The target is DNA-binding protein HU-beta from Burkholderiales.

Target sequence: MNKSELVDVIAADTEISKAAAQRALDSVIENIIKAVTKGDTVQLVGFGSFSTGKRAARTGRNPQTGEEIKIAAATTVKFSAGKAFKEAVHKKKK

Starting binder: SDDFEEEAKEQLDEFRDKLRKMRKKGKSPEEIRKFAMEQKILLAILFGEYMDEDELNDAMDELQDEAEYLVAEAKKENS

Co-folded model of the target and the binder:
Amino acid sequence: MNKSELVDVIAADTEISKAAAQRALDSVIENIIKAVTKGDTVQLVGFGSFSTGKRAARTGRNPQTGEEIKIAAATTVKFSAGKAFKEAVHKKKK
Amino acid sequence: SDDFEEEAKEQLDEFRDKLRKMRKKGKSPEEIRKFAMEQKILLAILFGEYMDEDELNDAMDELQDEAEYLVAEAKKENS
Repeated sequence: MNKSELVDVIAADTEISKAAAQRALDSVIENIIKAVTKGDTVQLVGFGSFSTGKRAARTGRNPQTGEEIKIAAATTVKFSAGKAFKEAVHKKKK
Repeated sequence: SDDFEEEAKEQLDEFRDKLRKMRKKGKSPEEIRKFAMEQKILLAILFGEYMDEDELNDAMDELQDEAEYLVAEAKKENS
């Protein structure tokens, strides 16, 4: 499933236009980014949470040239799955 | 049981291709980074209930790394 397909499902499920569903999904994404950038956690009970992650400055490698690239320290996003989802994933592991 | 990992990998490849197209069109580093961050959130929304969280966060990190490589290339062209 991609973003466009998710928008279609949201629109159908809630009986709103595709344009309105698109704007709602975009707003969810933007506001999660804003919150975690400020150090807040976005907790979606029954689903999971988005929290602030930190990536240290490091050296990466350009895959085209092999040249080393310095990557600055950055704030990033981490996802933590809800307890129900973790149990479902573990059940299918063998 | 590996079907969700395959779907996530396909979606990740689509996001990488879009990032490369943005780079080819001369999009700014800020635009490339913003798109990558948005797609990381979307990836978690699409697959968060189906994938192991460590694997999902690894995929999100791969997308971030692609964006940073493309940004570094753009900066080199302007030096």

All structures and binding effects described here are computed rather than measured, so they may be mistaken.

## Trial 1: K40Q

K40Q, in the binder's second helix, is predicted to stabilize the complex. Like lysine, Gln40 hydrogen-bonds to the target's Thr76 and rests against Val77, so a neutral amide may simply suit this basic protein better. Elsewhere, binder Glu49, Gln64 and Glu68 gain contacts while Ala72 loses touch. This design becomes the reference.

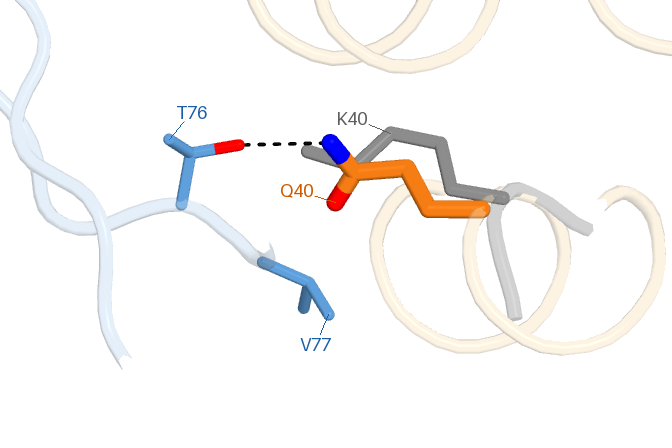
K40Q beside target Thr76 and Val77, with the old side chain gray, the new one orange and target residues blue. The close-ups each come from a single predicted structure, whose polar contacts are dashed; a bond that most other predictions lack is treated as absent in the text.

## Trial 2: E7Q, L42F, Q64R, K76V

Together, E7Q, L42F, Q64R and K76V leave the score about level with the reference. Phe42 extends from the target's Lys3 to Asn2 and Leu6, and Arg64 hydrogen-bonds to the backbone of target Thr75. However, Gln7 gives up a hydrogen bond to target Met1, and Val76 cannot keep the salt bridge to target Glu67. Gains and losses may cancel, and the reference stays.

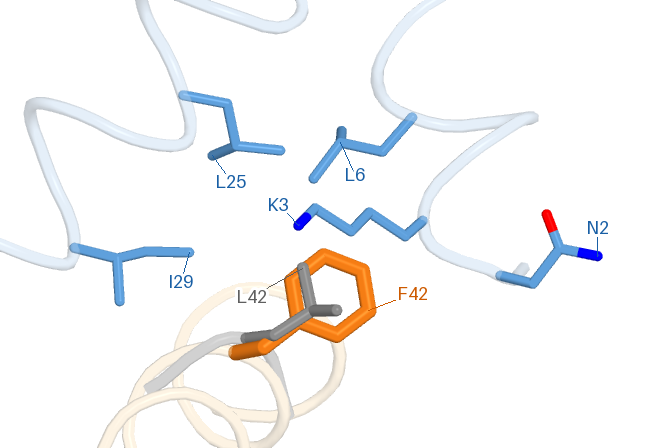
L42F with target Asn2, Lys3, Leu6, Leu25 and Ile29.

## Trial 3: M60D

The calculation strongly disfavors M60D, in the third helix. Methionine lies across the target's Val77 and Phe79, whereas aspartate only grazes Val77, and binder Asn57 loses its hydrogen bond to the Phe79 backbone. A short, charged side chain probably leaves this hydrophobic patch poorly covered. Met60 stays.

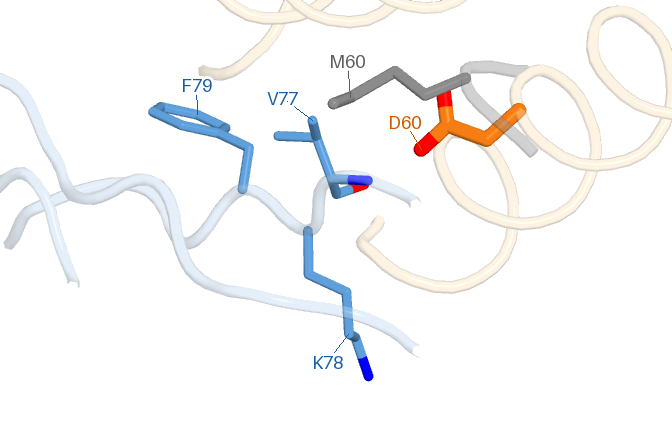
M60D with target Val77, Lys78 and Phe79.

## Trial 4: Y69L

Y69L, farther along the third helix, makes little predicted difference. Leucine keeps tyrosine's contacts with the target's Ile69 and Ile71 but trades Arg61 and Asn62 for Gly60. Covering the isoleucines seems not to require an aromatic ring. The reference keeps tyrosine.

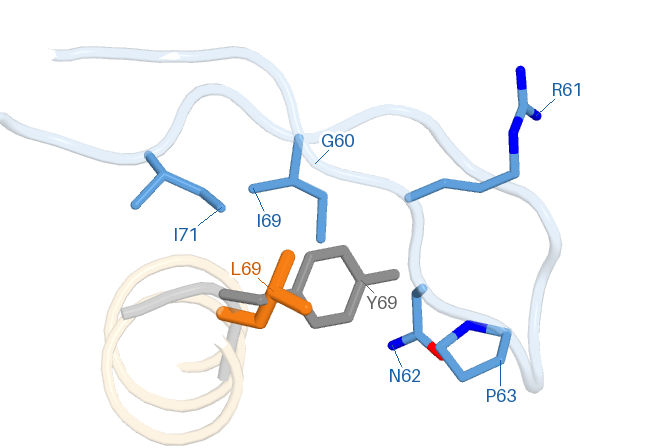
Y69L among target Gly60, Arg61, Asn62, Pro63, Ile69 and Ile71.

## Trial 5: D61E

Lengthening a third-helix acid with D61E is computed to be neutral. Aspartate forms salt bridges with the target's Arg55 and Lys78, while glutamate keeps only Arg55. A new hydrogen bond from binder Gln40 to the backbone of target Val77 may compensate. Asp61 remains.

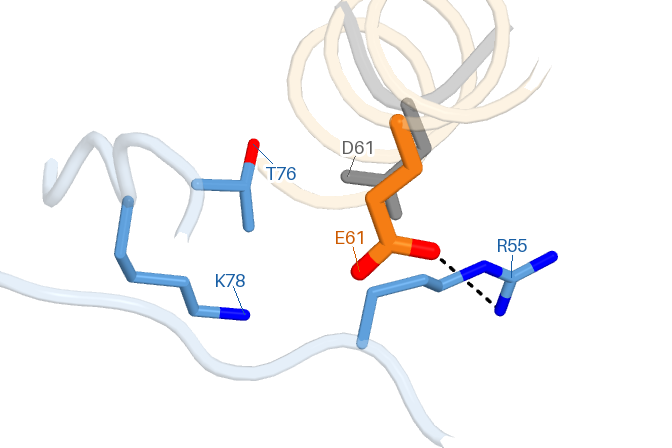
D61E with target Arg55, Thr76 and Lys78.

## Trial 6: K34N, A44G, L46F, E49R

K34N, A44G, L46F and E49R, all in the second helix, jointly leave predicted binding about unchanged. Asn34 drops a salt bridge to the target's Glu30, and Gly44 loses alanine's close fit against Phe50 and Phe79. Phe46 and Arg49 keep their predecessors' partners. A new salt bridge between binder Glu38 and target Lys3 may offset the losses. None is kept.

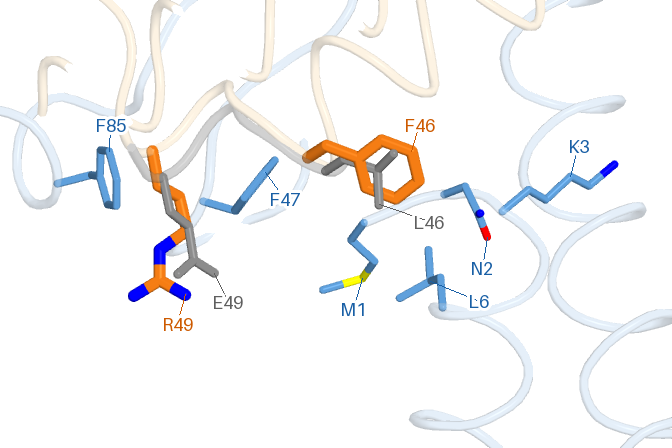
L46F and E49R with target Met1, Asn2, Lys3, Leu6, Phe47 and Phe85.

## Trial 7: Q64I

Q64I, in the third helix, is predicted to improve binding. Both side chains lie against the target's Thr76, but branched, nonpolar isoleucine may fit the threonine more snugly. Hydrogen bonds also appear from binder Asp61 to target Thr76 and from binder Gln40 to the backbone of target Val77. This is the new reference.

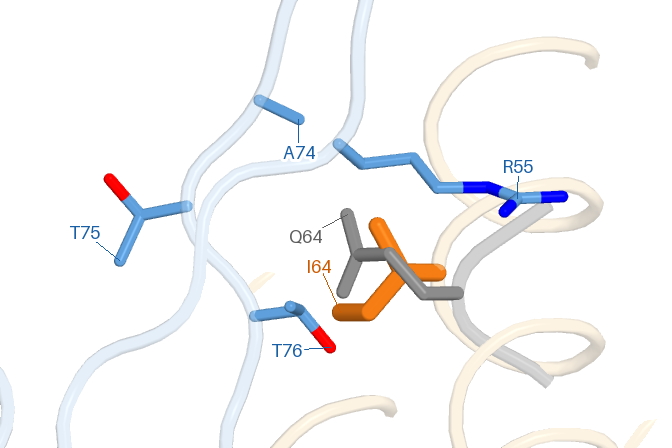
Q64I with target Arg55, Ala74, Thr75 and Thr76.

## Trial 8: I41E

I41E, in the second helix, is far inferior by the score. Isoleucine nestles among the target's Ile29, Ile32, Ile33, Phe50 and Val77. With glutamate, no reliable bound arrangement emerges, so its contacts cannot be described. The likely cause is the cost of burying a charge in an oily pocket. Ile41 stays.

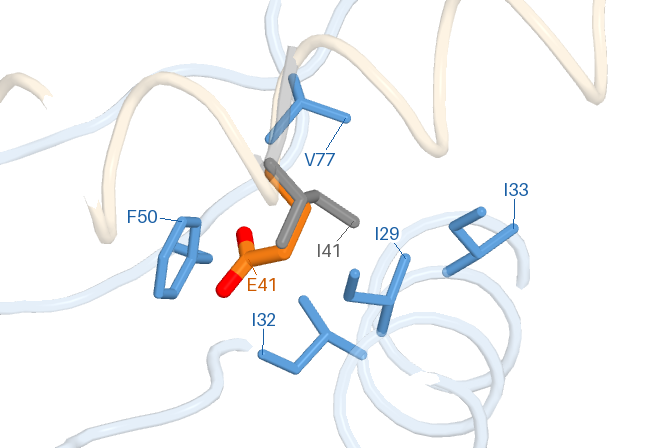
I41E, overlaid on the earlier design's pose, with target Ile29, Ile32, Ile33, Phe50 and Val77.

## Trial 9: G48A

The calculation is indifferent to G48A in the second helix. Glycine only brushes the target's Phe79 and Phe85, while alanine's methyl group meets Phe47 and Phe79. The added contact brings no clear benefit here, and the reference is unchanged.

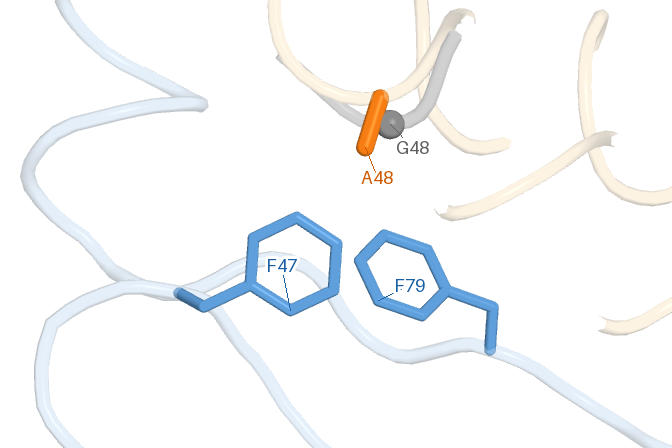
G48A with target Phe47 and Phe79.

## Trial 10: Q11N, K34Q, E38M, E49L

The combination of Q11N, K34Q, E38M and E49L scores much like the reference. Met38 touches the target's Ile29 and Ile33 as glutamate did, and Leu49 shifts from target Phe85 to Phe47. Asn11 pulls back from target Asn2, Gln34 stays peripheral, and binder Glu53 loses its salt bridge to target Lys86. The extra hydrophobicity yields no net gain, and the set is dropped.

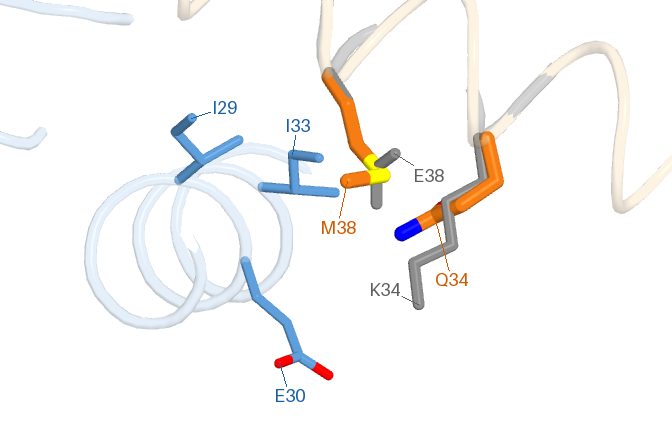
E38M and K34Q with target Ile29, Glu30 and Ile33.

## Trial 11: D54E

D54E has no appreciable effect on predicted binding. Neither acid makes a lasting contact with the target from this third-helix position, and the charge is conserved. Asp54 is retained.

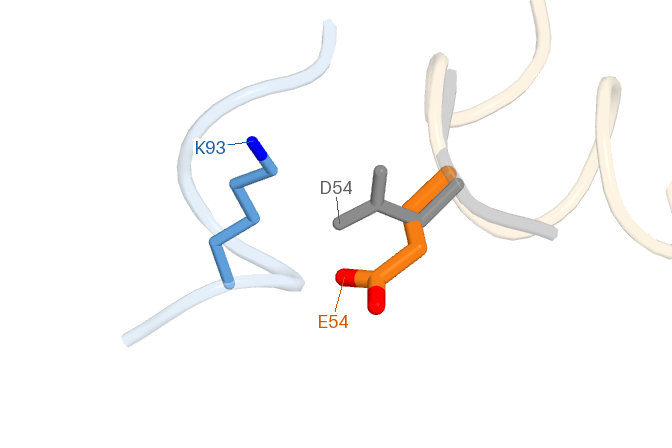
D54E with target Lys93.

## Trial 12: G48A, D52E, E73L, S79Q

G48A, D52E, E73L and S79Q are computed to be favorable as a group. Ala48 now meets the target's Phe47, Phe79 and Phe85. In the loop after the second helix, Glu52 exchanges aspartate's salt bridge to target Lys93 for contact with Val89. Leu73 offers target Ile69 a nonpolar partner in place of glutamate, while position 79 stays clear of the target. Binder Gln11 also gains a hydrogen bond to the backbone of target Met1.

Better hydrophobic coverage is a plausible explanation, but G48A alone was neutral and no single substitution can take the credit. All four enter the reference.

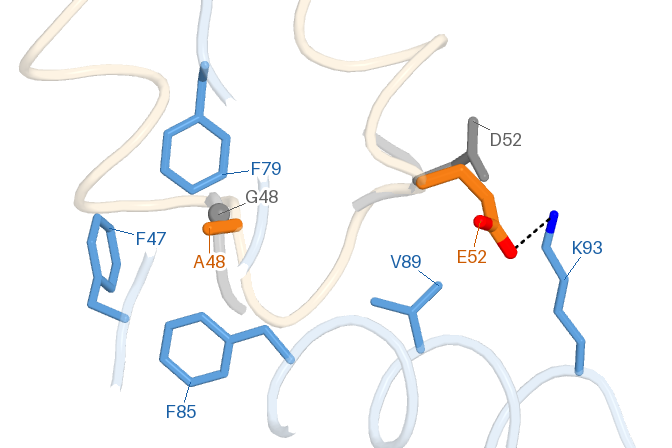
G48A and D52E with target Phe47, Phe79, Phe85, Val89 and Lys93.

## Trial 13: L46I, E53K, E55F, K76F

Combining L46I, E53K, E55F and K76F is predicted to destabilize the complex. Ile46 no longer reaches the target's Leu6. Reversing the charge at position 53 removes a salt bridge to target Lys86 and a hydrogen bond to the Ala81 backbone. Phe76 swaps the salt bridge with target Glu67 for packing against Glu67 and Ile69, and Phe55 finds no steady partner. Several losses could contribute, and the reference stands.

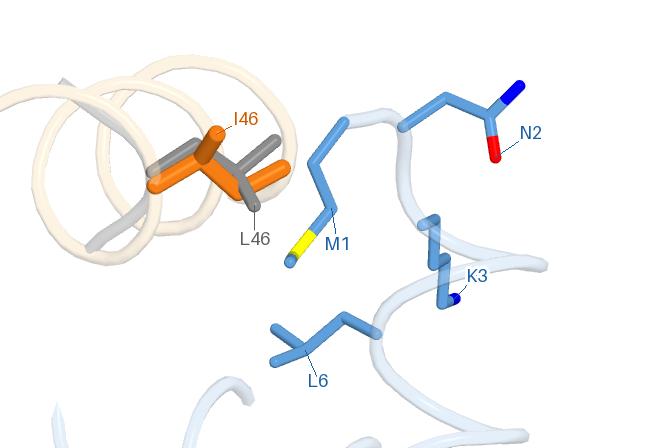
L46I with target Met1, Asn2, Lys3 and Leu6.

## Trial 14: K34Y

With K34Y, in the second helix, the score hardly moves. Lysine only skims the target's Glu30 and Ile33, whereas tyrosine settles against Ile33. Binder Gln11 meanwhile loses its hydrogen bond to target Met1, perhaps cancelling any gain. Lys34 stays.

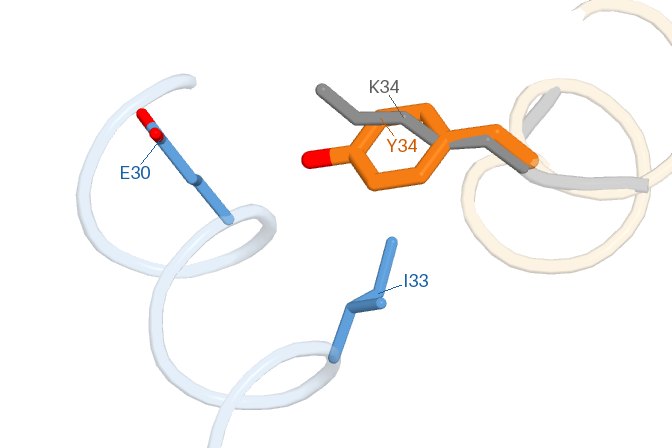
K34Y with target Glu30 and Ile33.

## Trial 15: A48K

A48K is neither favored nor disfavored by the calculation. Lysine keeps alanine's contacts with the target's Phe47 and Phe79 but loses Phe85. Its hydrocarbon stem may lie along the rings while its charge stays in water. With glycine also tolerated earlier, this position looks permissive. Ala48 remains.

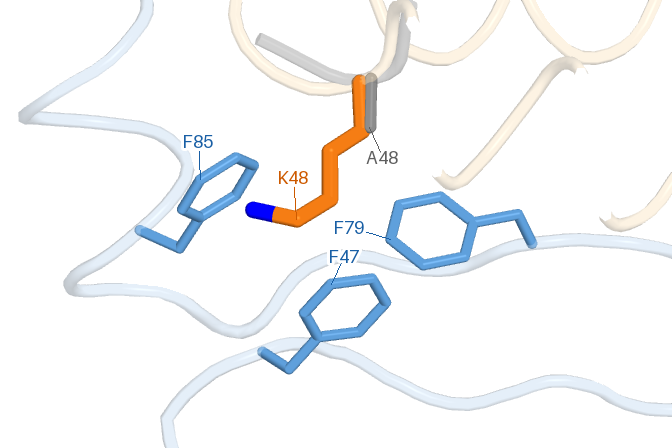
A48K with target Phe47, Phe79 and Phe85.

## Trial 16: L46I, L56Y, I64L, E68G

L46I, L56Y, I64L and E68G together are predicted to impair binding severely. Ile46 again misses the target's Leu6, and Gly68 loses contact with target Ala74 and may loosen the third helix. Tyr56 still meets target Phe79, and Leu64 touches target Arg55 as well as Thr76. Binder Gln40 and Glu53 lose hydrogen bonds, and Met60 leaves target Val77. The damage is too widespread to pin on one substitution, and none is kept.

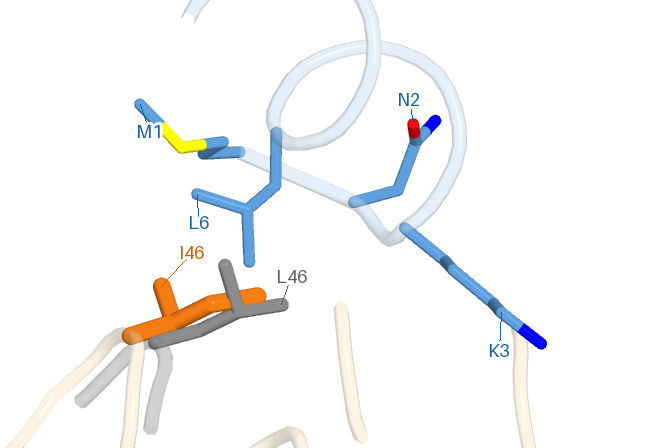
L46I beside target Met1, Asn2, Lys3 and Leu6.

## Trial 17: E7D

Shortening a first-helix acid with E7D is computed to change little. Aspartate preserves the hydrogen bond to the backbone of the target's Met1. It gives up packing against that residue but avoids the like charge of target Glu5, possibly an even trade. Glu7 stays.

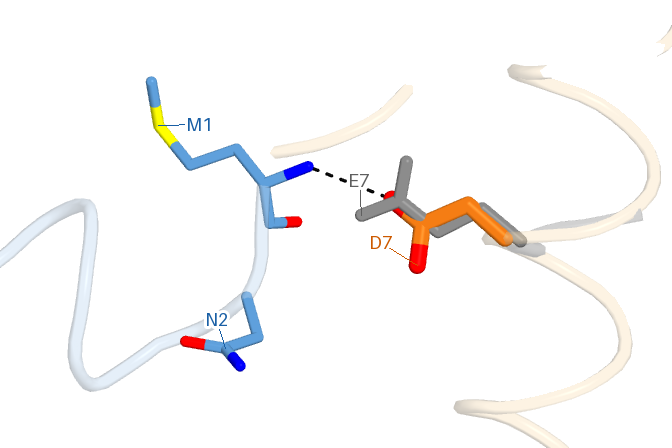
E7D with target Met1 and Asn2.

## Trial 18: E7Q, L42R, L46I, D65Q

The set E7Q, L42R, L46I and D65Q is computed to be unfavorable. Gln7 and Ile46 largely let go of the target's N-terminus, as does binder Gln11. Arg42 puts a positive charge beside target Lys3, and Gln65 replaces salt bridges to target Arg55 and Arg58 with a hydrogen bond and packing at Arg55. Poorer charge matching and a looser N-terminal grip probably both matter. The reference holds.

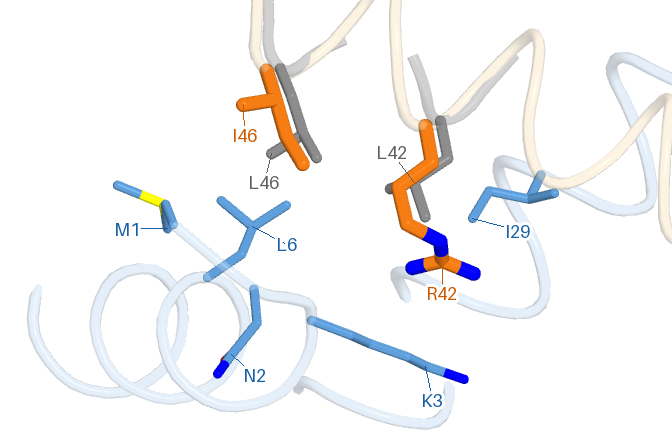
L46I and L42R with target Met1, Asn2, Lys3, Leu6 and Ile29.

## What this target wants

The best design comes from trial 12 and carries K40Q, G48A, D52E, Q64I, E73L and S79Q. It is far superior to the starting binder by the score, and its interface is predicted with confidence.

Best binder: SDDFEEEAKEQLDEFRDKLRKMRKKGKSPEEIRKFAMEQQILLAILFAEYMEEDELNDAMDELIDEAEYLVALAKKENQ

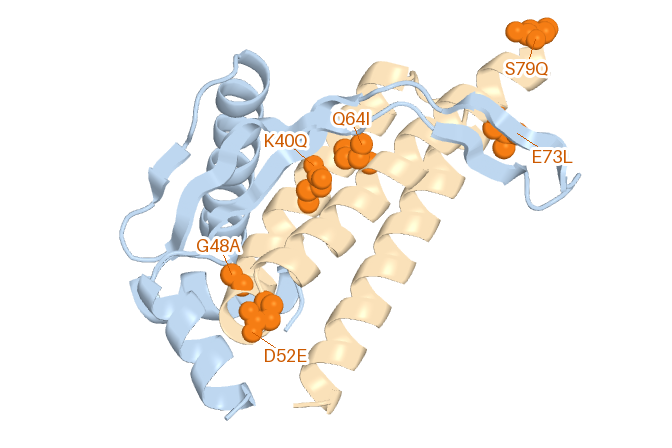
The whole complex, with the target pale blue, the binder pale orange and side chains that differ from the start as orange spheres.

The predictions favor a hydrophobic center, with binder Ile41 among the target's Ile29, Ile32, Ile33 and Phe50, and binder Met60 across target Val77 and Phe79. An acid at either position is strongly disfavored. Beside target Thr76, they prefer neutral glutamine to lysine at binder position 40, and isoleucine to glutamine at 64.

Around this center, the favored design sets acids against the target's basic residues: Glu53 with Lys86, Asp61 with Arg55, and Asp65 with Arg55 and Arg58. At binder position 46, leucine or phenylalanine reaches target Leu6. Every design with isoleucine there fares worse, although that substitution is never tested alone. The same caveat applies to removing the acid at 53 or 65, and to placing arginine at 42 or glycine at 68. Binder positions 34, 48, 54 and 69 tolerate the alternatives tried, and extra contact at 34 or 48 does not by itself improve predicted binding.